Q: What is the target?

A: An archaeal peptidyl-prolyl cis-trans isomerase, possibly just one domain of it.

Q: Here are the starting sequences.

Target: MKTAKNGDKVKVEYTLTLDDGQVVDTSKGRDPLEFTLGEGHVIKGFNDAVVGMKVNEEKDFKVEPKDGYGEPRPDMKLKLPRQNLSKEQTPQVGMIIGMTMQDGRKAMGKIFEVTEEHLGIDLNHPLAGEVLNFHIKLISF

Binder, a 79-residue minibinder: SEEEKEKLLEELKEKLKEFLKFLSKFKGVDVTIYIYEEDGKLDIEIFYNMDESEYSIIDYNELRKKHDEIFDVVIKLRQ

Predicted starting complex, target first:
């Protein structure tokens, strides 16, 4: 029986839920997720789970943060003075902002707080710290 | 040099085009890009709101990659 291996271009249907049962992402209503195994296109835990699957095989598995999006880091939550933004900006909580920092590094994060003095920007991945529960079906390779 | 700066500006233009083309596949994405010069240095601020229900695992990874590619060029232009 043929099984998927690194280097194969695969199509996978998936549903991602958190431990409370909340669905936070799914391929339902969209084309199956298409990617090449072993190329770093998806998190390690997802890639590793697909390796060895047969076409039409279904699988349930958990991905711990270390193999997913990592643990949330408090040092990835930054306070930026309002003066660091151009005067044309109208920042709002929930927006994603991409910018350079004063030390020359790049930053991309979600605004979680806006005050008269600063912006709070969270550079963590939205799913950092979460255990990811996947149901997948290998469609083709 | 002016030659290197022109080359980097053309690269930035191409990266922004790729980024906008990628974003066009999503519904409900609002994007504002501010390009300005401060103290003789180019800078870019990108604000966008994306409905998390509209993207997949690979889409999110690709978004971050394209964002990083844009800002890698910006950083070089600022040197």
């Amino acid at each position: 029986m043929k099984t998927a291996k690194n280097g194969d271009k695969v199509k996978v249907e998936y549903t991602l839920t958190l431990d409370d049962g909340q669905v936070v992402d799914t391929s339902k209503g969209r084309d199956p997720l298409e990617f090449t195994l072993g190329e770093g296109h998806v998190i390690k835990g997802f890639n590793d789970a697909v390796v060895g699957m047969k076409v039409n095989e279904e699988k349930d598995f958990k991905v711990e943060p270390k193999d997913g999006y990592g643990e949330p880091r408090p040092d990835m939550k930054l306070k930026l003075p309002r003066q660091n933004l151009s005067k044309e900006q109208t920042p709002q909580v929930g927006m994603i902002i991409g910018m350079t920092m004063q030390d020359g590094r790049k930053a991309m994060g979600k605004i979680f707080e806006v005050t008269e003095e600063h912006l709070g920007i969270d550079l963590n991945h939205p799913l950092a710290g979460e255990v990811l529960n996947f149901h997948i079906k290998l469609i083709s390779f | 040099s002016e030659e290197e700066k022109e080359k980097l500006l053309e690269e930035l233009k191409e990266k922004l085009k790729e980024f906008l083309k990628f974003l066009s596949k999503f519904k409900g994405v609002d994007v504002t890009i501010y390009i300005y010069e401060e103290d003789g240095k180019l800078d870019i601020e990108i604000f966008y709101n994306m409905d998390e229900s509209e993207y997949s695992i690979i889409d999110y990874n690709e978004l971050r990659k394209k964002h990083d590619e844009i800002f890698d060029v910006v950083i070089k232009l600022r040197q």

Where is the site?

A: The binder's second strand pairs with the target strand around Ile96 and Gly98, while its second helix runs from target Phe46 past Met108 to Lys106. All structures and outcomes here are computed, not measured.

Q: Would I regret ordering the starting binder with Phe47 to Asn and Arg78 to Gln?

A: Probably; predicted binding gets worse, and no reliable pose emerges. Phe47 rests against target Leu85, Met95 and Ile97, while Arg78 only grazes Thr100. Small, polar Asn may suit that greasy patch poorly. The start remains the current lead.

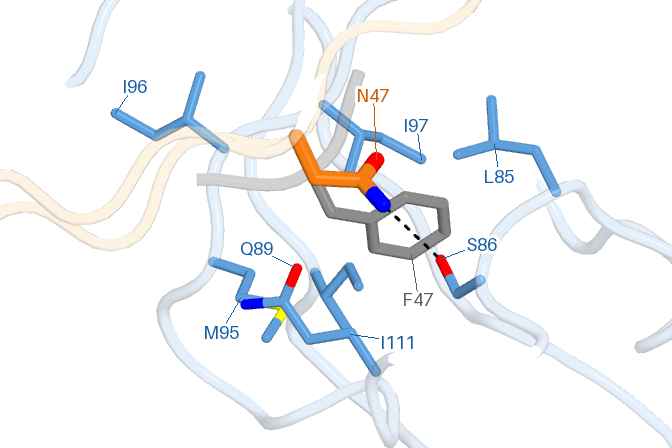
Binder Phe47 to Asn, old side chain gray and new orange, with target Leu85, Met95 and Ile97 in blue. Each close-up shows one of several predicted models, with close polar atoms joined by dashes; only those that persist from model to model count as bonds in the text.

Q: How would you categorise Ile46 to Arg with Ile58 to Val?

A: Strongly affinity-reducing, by prediction. In the lead, Ile46 pairs with target Gly98 through its backbone, and Ile58 touches Leu33 and His41. Arg might disturb the strand pairing, but the new pose is too uncertain to tell.

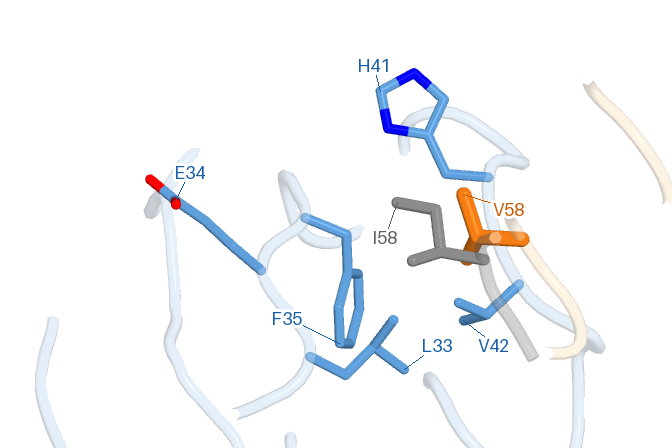
Ile58 to Val, near target Leu33 and His41.

Q: Do Ile46 to Val and Tyr48 to Leu impair binding?

A: No; modelled binding is left about intact. Both keep their backbone hydrogen bonds, to target Gly98 and Ile96 respectively, and such bonds need no particular side chain. The lead stays.

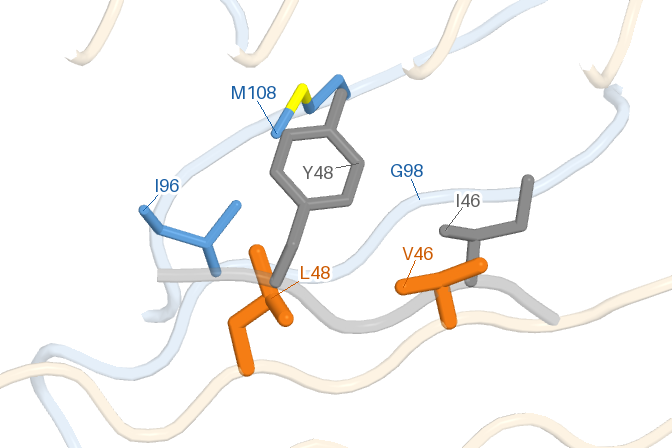
Tyr48 to Leu and Ile46 to Val, beside target Ile96 and Gly98.

Q: Do Phe47 to His and Ile57 to Thr leave affinity intact?

A: Yes, predicted affinity is about the same, so neither is kept. His covers less of the target but still meets Met95 and Ile97, suggesting a ring is useful here. Thr57 trades packing on target Phe46 and Phe134 for hydrogen bonds to Asp25.

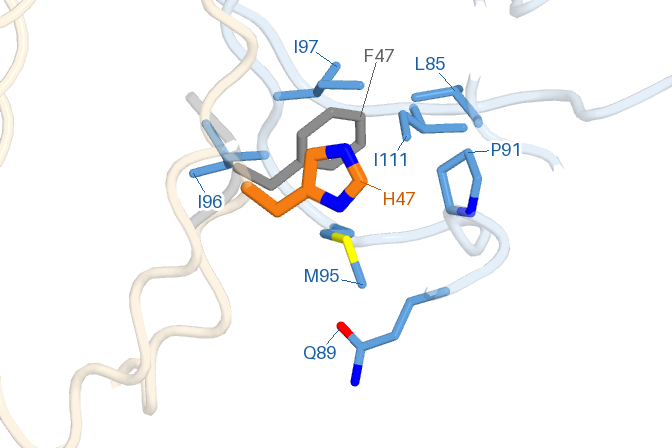
Phe47 to His, by target Met95 and Ile97.

Q: Would I regret Tyr36 to Phe with Asn61 to Asp?

A: No, predicted binding improves, making this the current lead. Position 36 lets go of target Ser86, while position 61 switches its hydrogen bond from the target's His41 backbone to His125. A carboxylate is a good partner for histidine, though either replacement could be responsible.

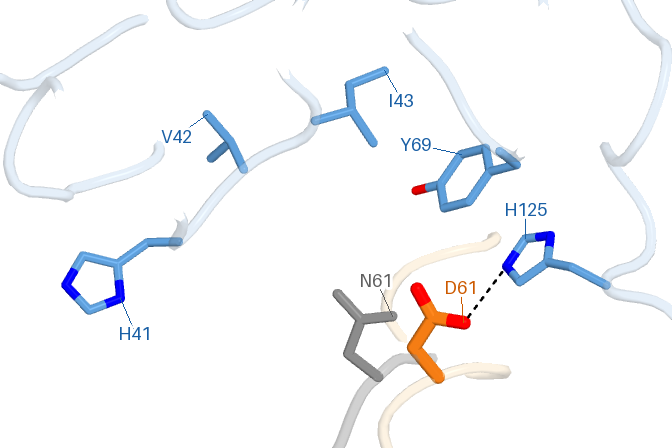
Asn61 to Asp, with target His41, Tyr69 and His125.

Q: Which category fits Tyr48 to Phe with Asp72 to Arg?

A: Affinity-reducing, in the prediction. Phe48 keeps Tyr's contacts, but Arg72 loses the salt bridge to target Lys106. Putting a positive charge near that lysine is the likelier cause.

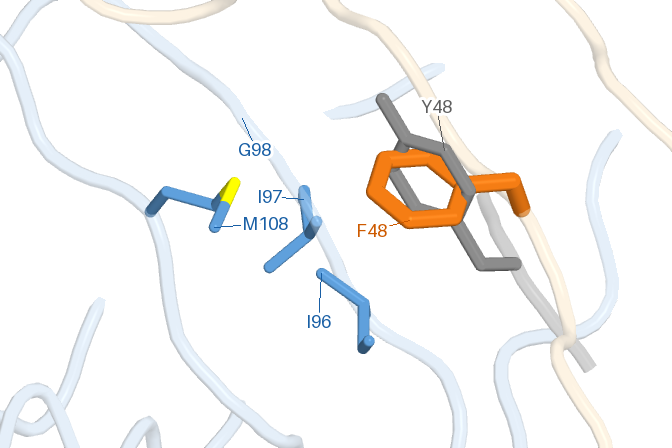
Tyr48 to Phe, beside target Ile96 and Met108.

Q: Is binding impaired by Glu45 to Trp and Ser56 to Ile?

A: No; expected binding hardly moves, and the lead stands. Trp gives up a hydrogen bond to the target's Ser86 backbone but spreads over Leu80, Ile97 and Met99, perhaps an even trade. Position 56 has little contact either way.

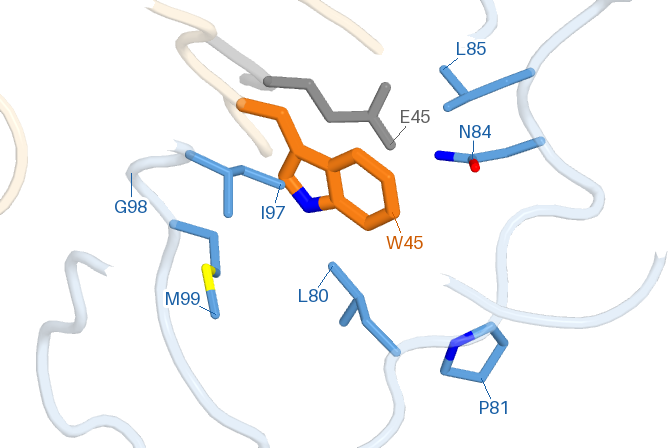
Glu45 to Trp, among target Leu80, Leu85, Ile97 and Met99.

Q: Does affinity hold with Asp61 to Ser and Leu63 to Ile?

A: No, predicted affinity drops. Ser loses the hydrogen bond to target His125, perhaps being too short, and Ile63 only brushes Met108, where Leu sits snugly. Either loss could matter.

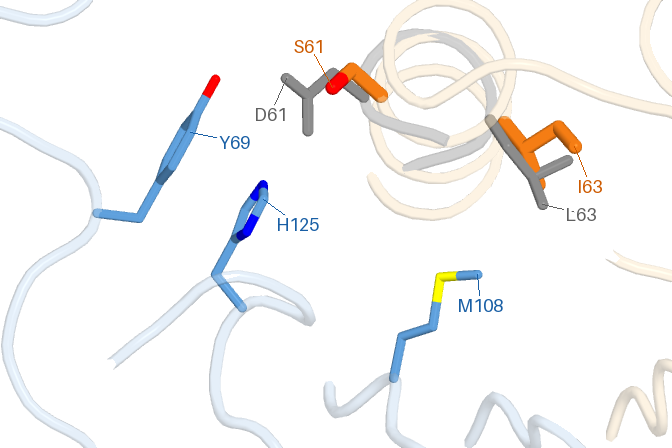
Asp61 to Ser and Leu63 to Ile, with target Tyr69, Met108 and His125.

Q: Are Tyr48 to Met and His67 to Leu an order I'd regret?

A: No, modelled binding improves greatly, and this becomes the current lead. Met48 stays on target Ile96 but leaves Met108. Leu67 stays on Met108, giving up His's hydrogen bond to the Ala107 backbone. Aliphatic side chains may fit this nonpolar surface better, but the contacts don't explain so large a gain.

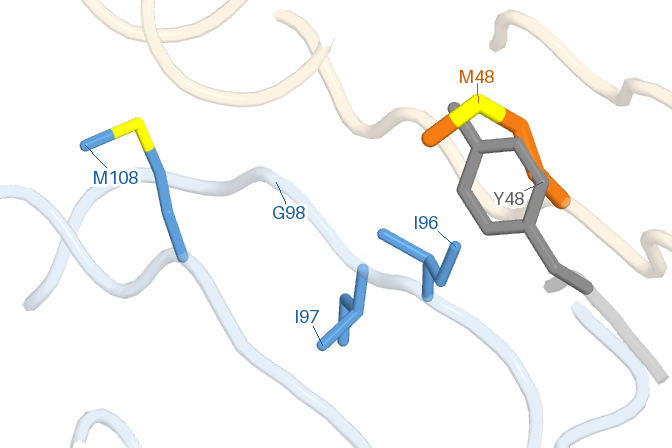
Tyr48 to Met, near target Ile96 and Met108.

Q: How do you classify Glu45 to Lys with Ile75 to His?

A: As affinity-reducing, by prediction. Lys loses Glu's hydrogen bonds to target Ser86 and Gln89 and lies against Met99, without Trp's broad packing. His75 also slips off target Lys106, so the cost may be shared.

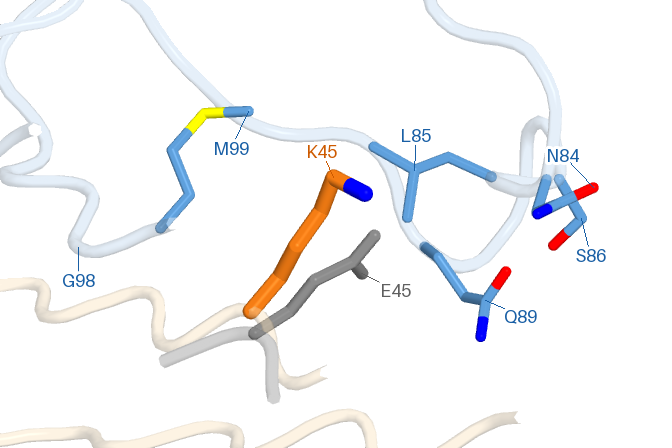
Glu45 to Lys, with target Ser86, Gln89 and Met99.

Q: Do Asp61 to Glu and Asp72 to Leu harm binding?

A: Yes, predicted binding is badly impaired. The longer Glu keeps target His125 but loses Tyr69, which Asp61 also hydrogen-bonds in the current lead. Uncharged Leu72 cannot form the salt bridge to target Lys106. Both aspartates look well matched to their partners.

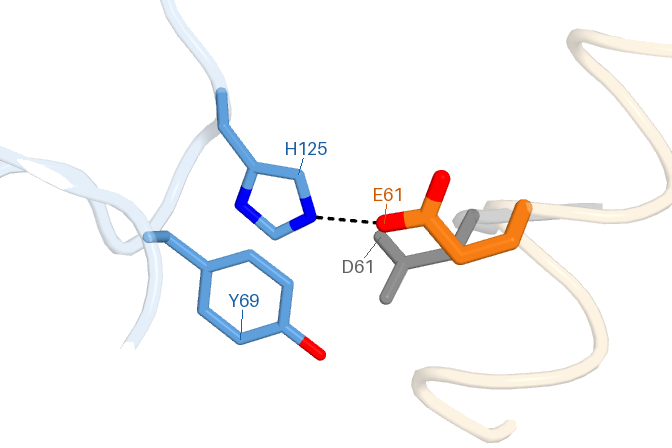
Asp61 to Glu, beside target Tyr69 and His125.

Q: Is affinity preserved with Thr32 to Gln and Met50 to Phe?

A: No, computed affinity falls. Before and after, these positions merely skim target Gln89 and Ile96, so their own contacts don't explain it. Elsewhere, binder Glu45 and Phe47 lose some packing, hinting at an indirect effect.

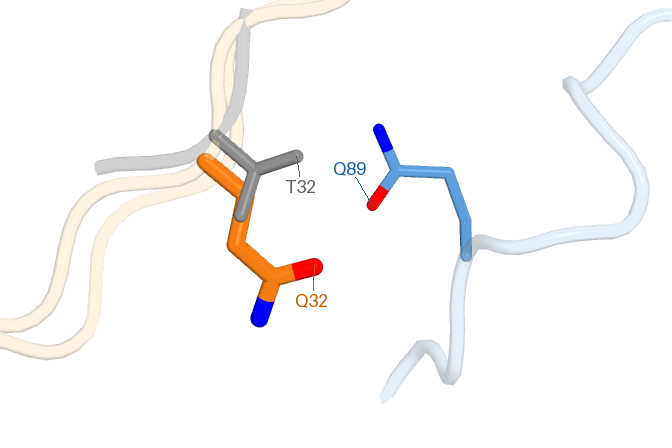
Thr32 to Gln, near target Gln89.

Q: Would ordering Ile58 to Val with Arg78 to Gln be a mistake?

A: Not really; predicted binding is about unchanged, and the lead stays. Val loses Ile's packing on target Tyr14 and Leu33, while position 78 remains peripheral. That points to Asn47 and Arg46 as the trouble in the earlier pairings, although the lead has changed since.

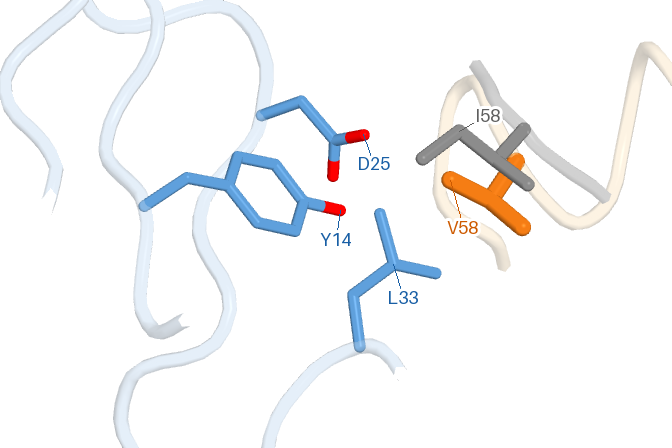
Ile58 to Val, with target Tyr14, Asp25 and Leu33.

Q: Where do you place Ile58 to Trp with Lys65 to Arg?

A: Strongly affinity-enhancing, by prediction; this is now the current lead. Trp hydrogen-bonds to target Tyr14 and reaches beyond Leu33 to Val42, Ile43, Phe46 and Phe134. Position 65 stays at the fringe, near target Gly40. The large ring probably drives the gain by filling a hydrophobic pocket that Ile and Val leave mostly empty.

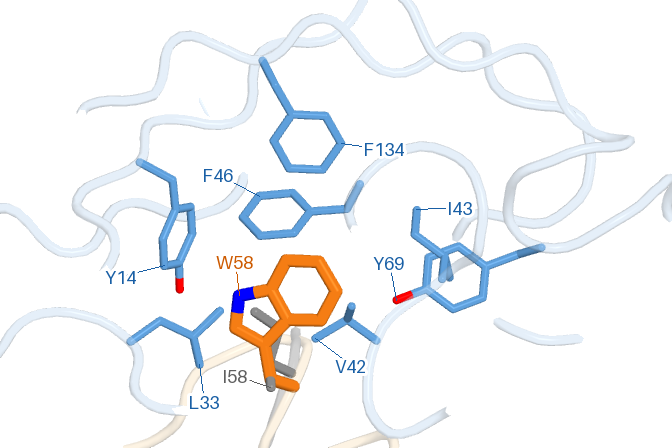
Ile58 to Trp, among target Tyr14, Leu33, Val42, Ile43, Phe46 and Phe134.

Q: Do Ser53 to Glu and Leu67 to Arg weaken binding?

A: Yes, modelled binding is severely impaired. Position 53 loses its backbone hydrogen bond to target Arg30, and Arg67 loses Leu's close fit against Met108. A charge on that nonpolar surface is plausibly costly, though both replacements may contribute.

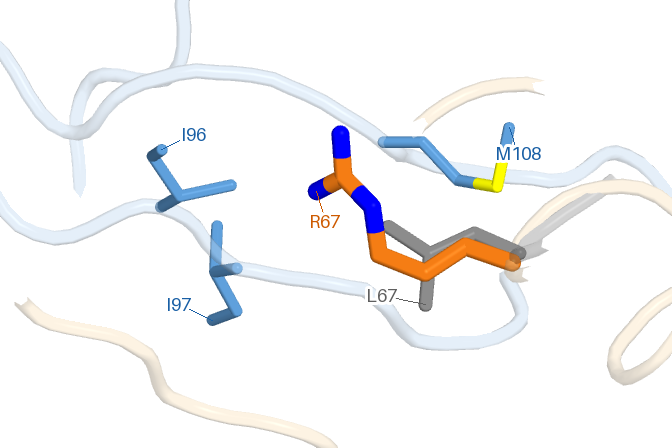
Leu67 to Arg, by target Ile96, Ile97 and Met108.

Q: Does affinity survive Asp43 to Asn and Glu45 to Gln?

A: Yes, expected affinity is essentially intact, and the lead stays. Asn43 drops the hydrogen bond to target Thr100, while Gln45 keeps one to the Ser86 backbone and adds one to Asn84's. Neither negative charge appears essential.

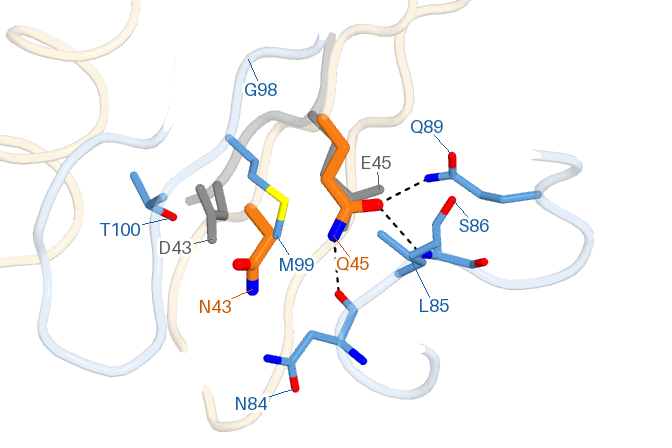
Glu45 to Gln and Asp43 to Asn, with target Asn84, Ser86 and Thr100.

Q: Which design is best overall?

A: The one carrying Tyr36 to Phe, Tyr48 to Met, Ile58 to Trp, Asn61 to Asp, Lys65 to Arg and His67 to Leu. It is predicted to bind far better than the start, with a confidently modelled interface.

Its sequence: SEEEKEKLLEELKEKLKEFLKFLSKFKGVDVTIYIFEEDGKLDIEIFMNMDESEYSIWDYDELRRKLDEIFDVVIKLRQ

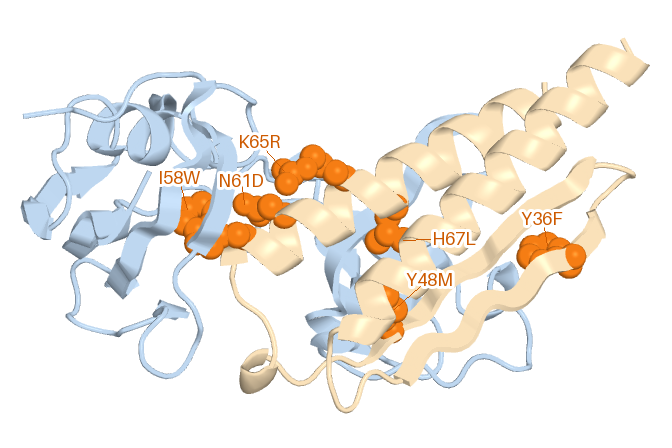
The final complex, target pale blue and binder pale orange, with side chains that differ from the start as orange spheres.

Q: What does this target want from a binder?

A: The predictions favor a strand whose positions 46 and 48 pair with target Gly98 and Ile96, with a ring at 47 over Met95 and Ile97. They favor aliphatic Met48 and Leu67 against target Ile96 and Met108, Trp58 in the pocket by Tyr14 and Phe46, Asp61 toward Tyr69 and His125, and Asp72 opposite Lys106. Binder position 45 accepts Glu, Gln or Trp.

They disfavor designs with positive charge at binder positions 45, 46, 67 or 72, Asn at 47, Ser or Glu at 61, or Leu at 72. Since replacements come in pairs, each individual preference is an inference.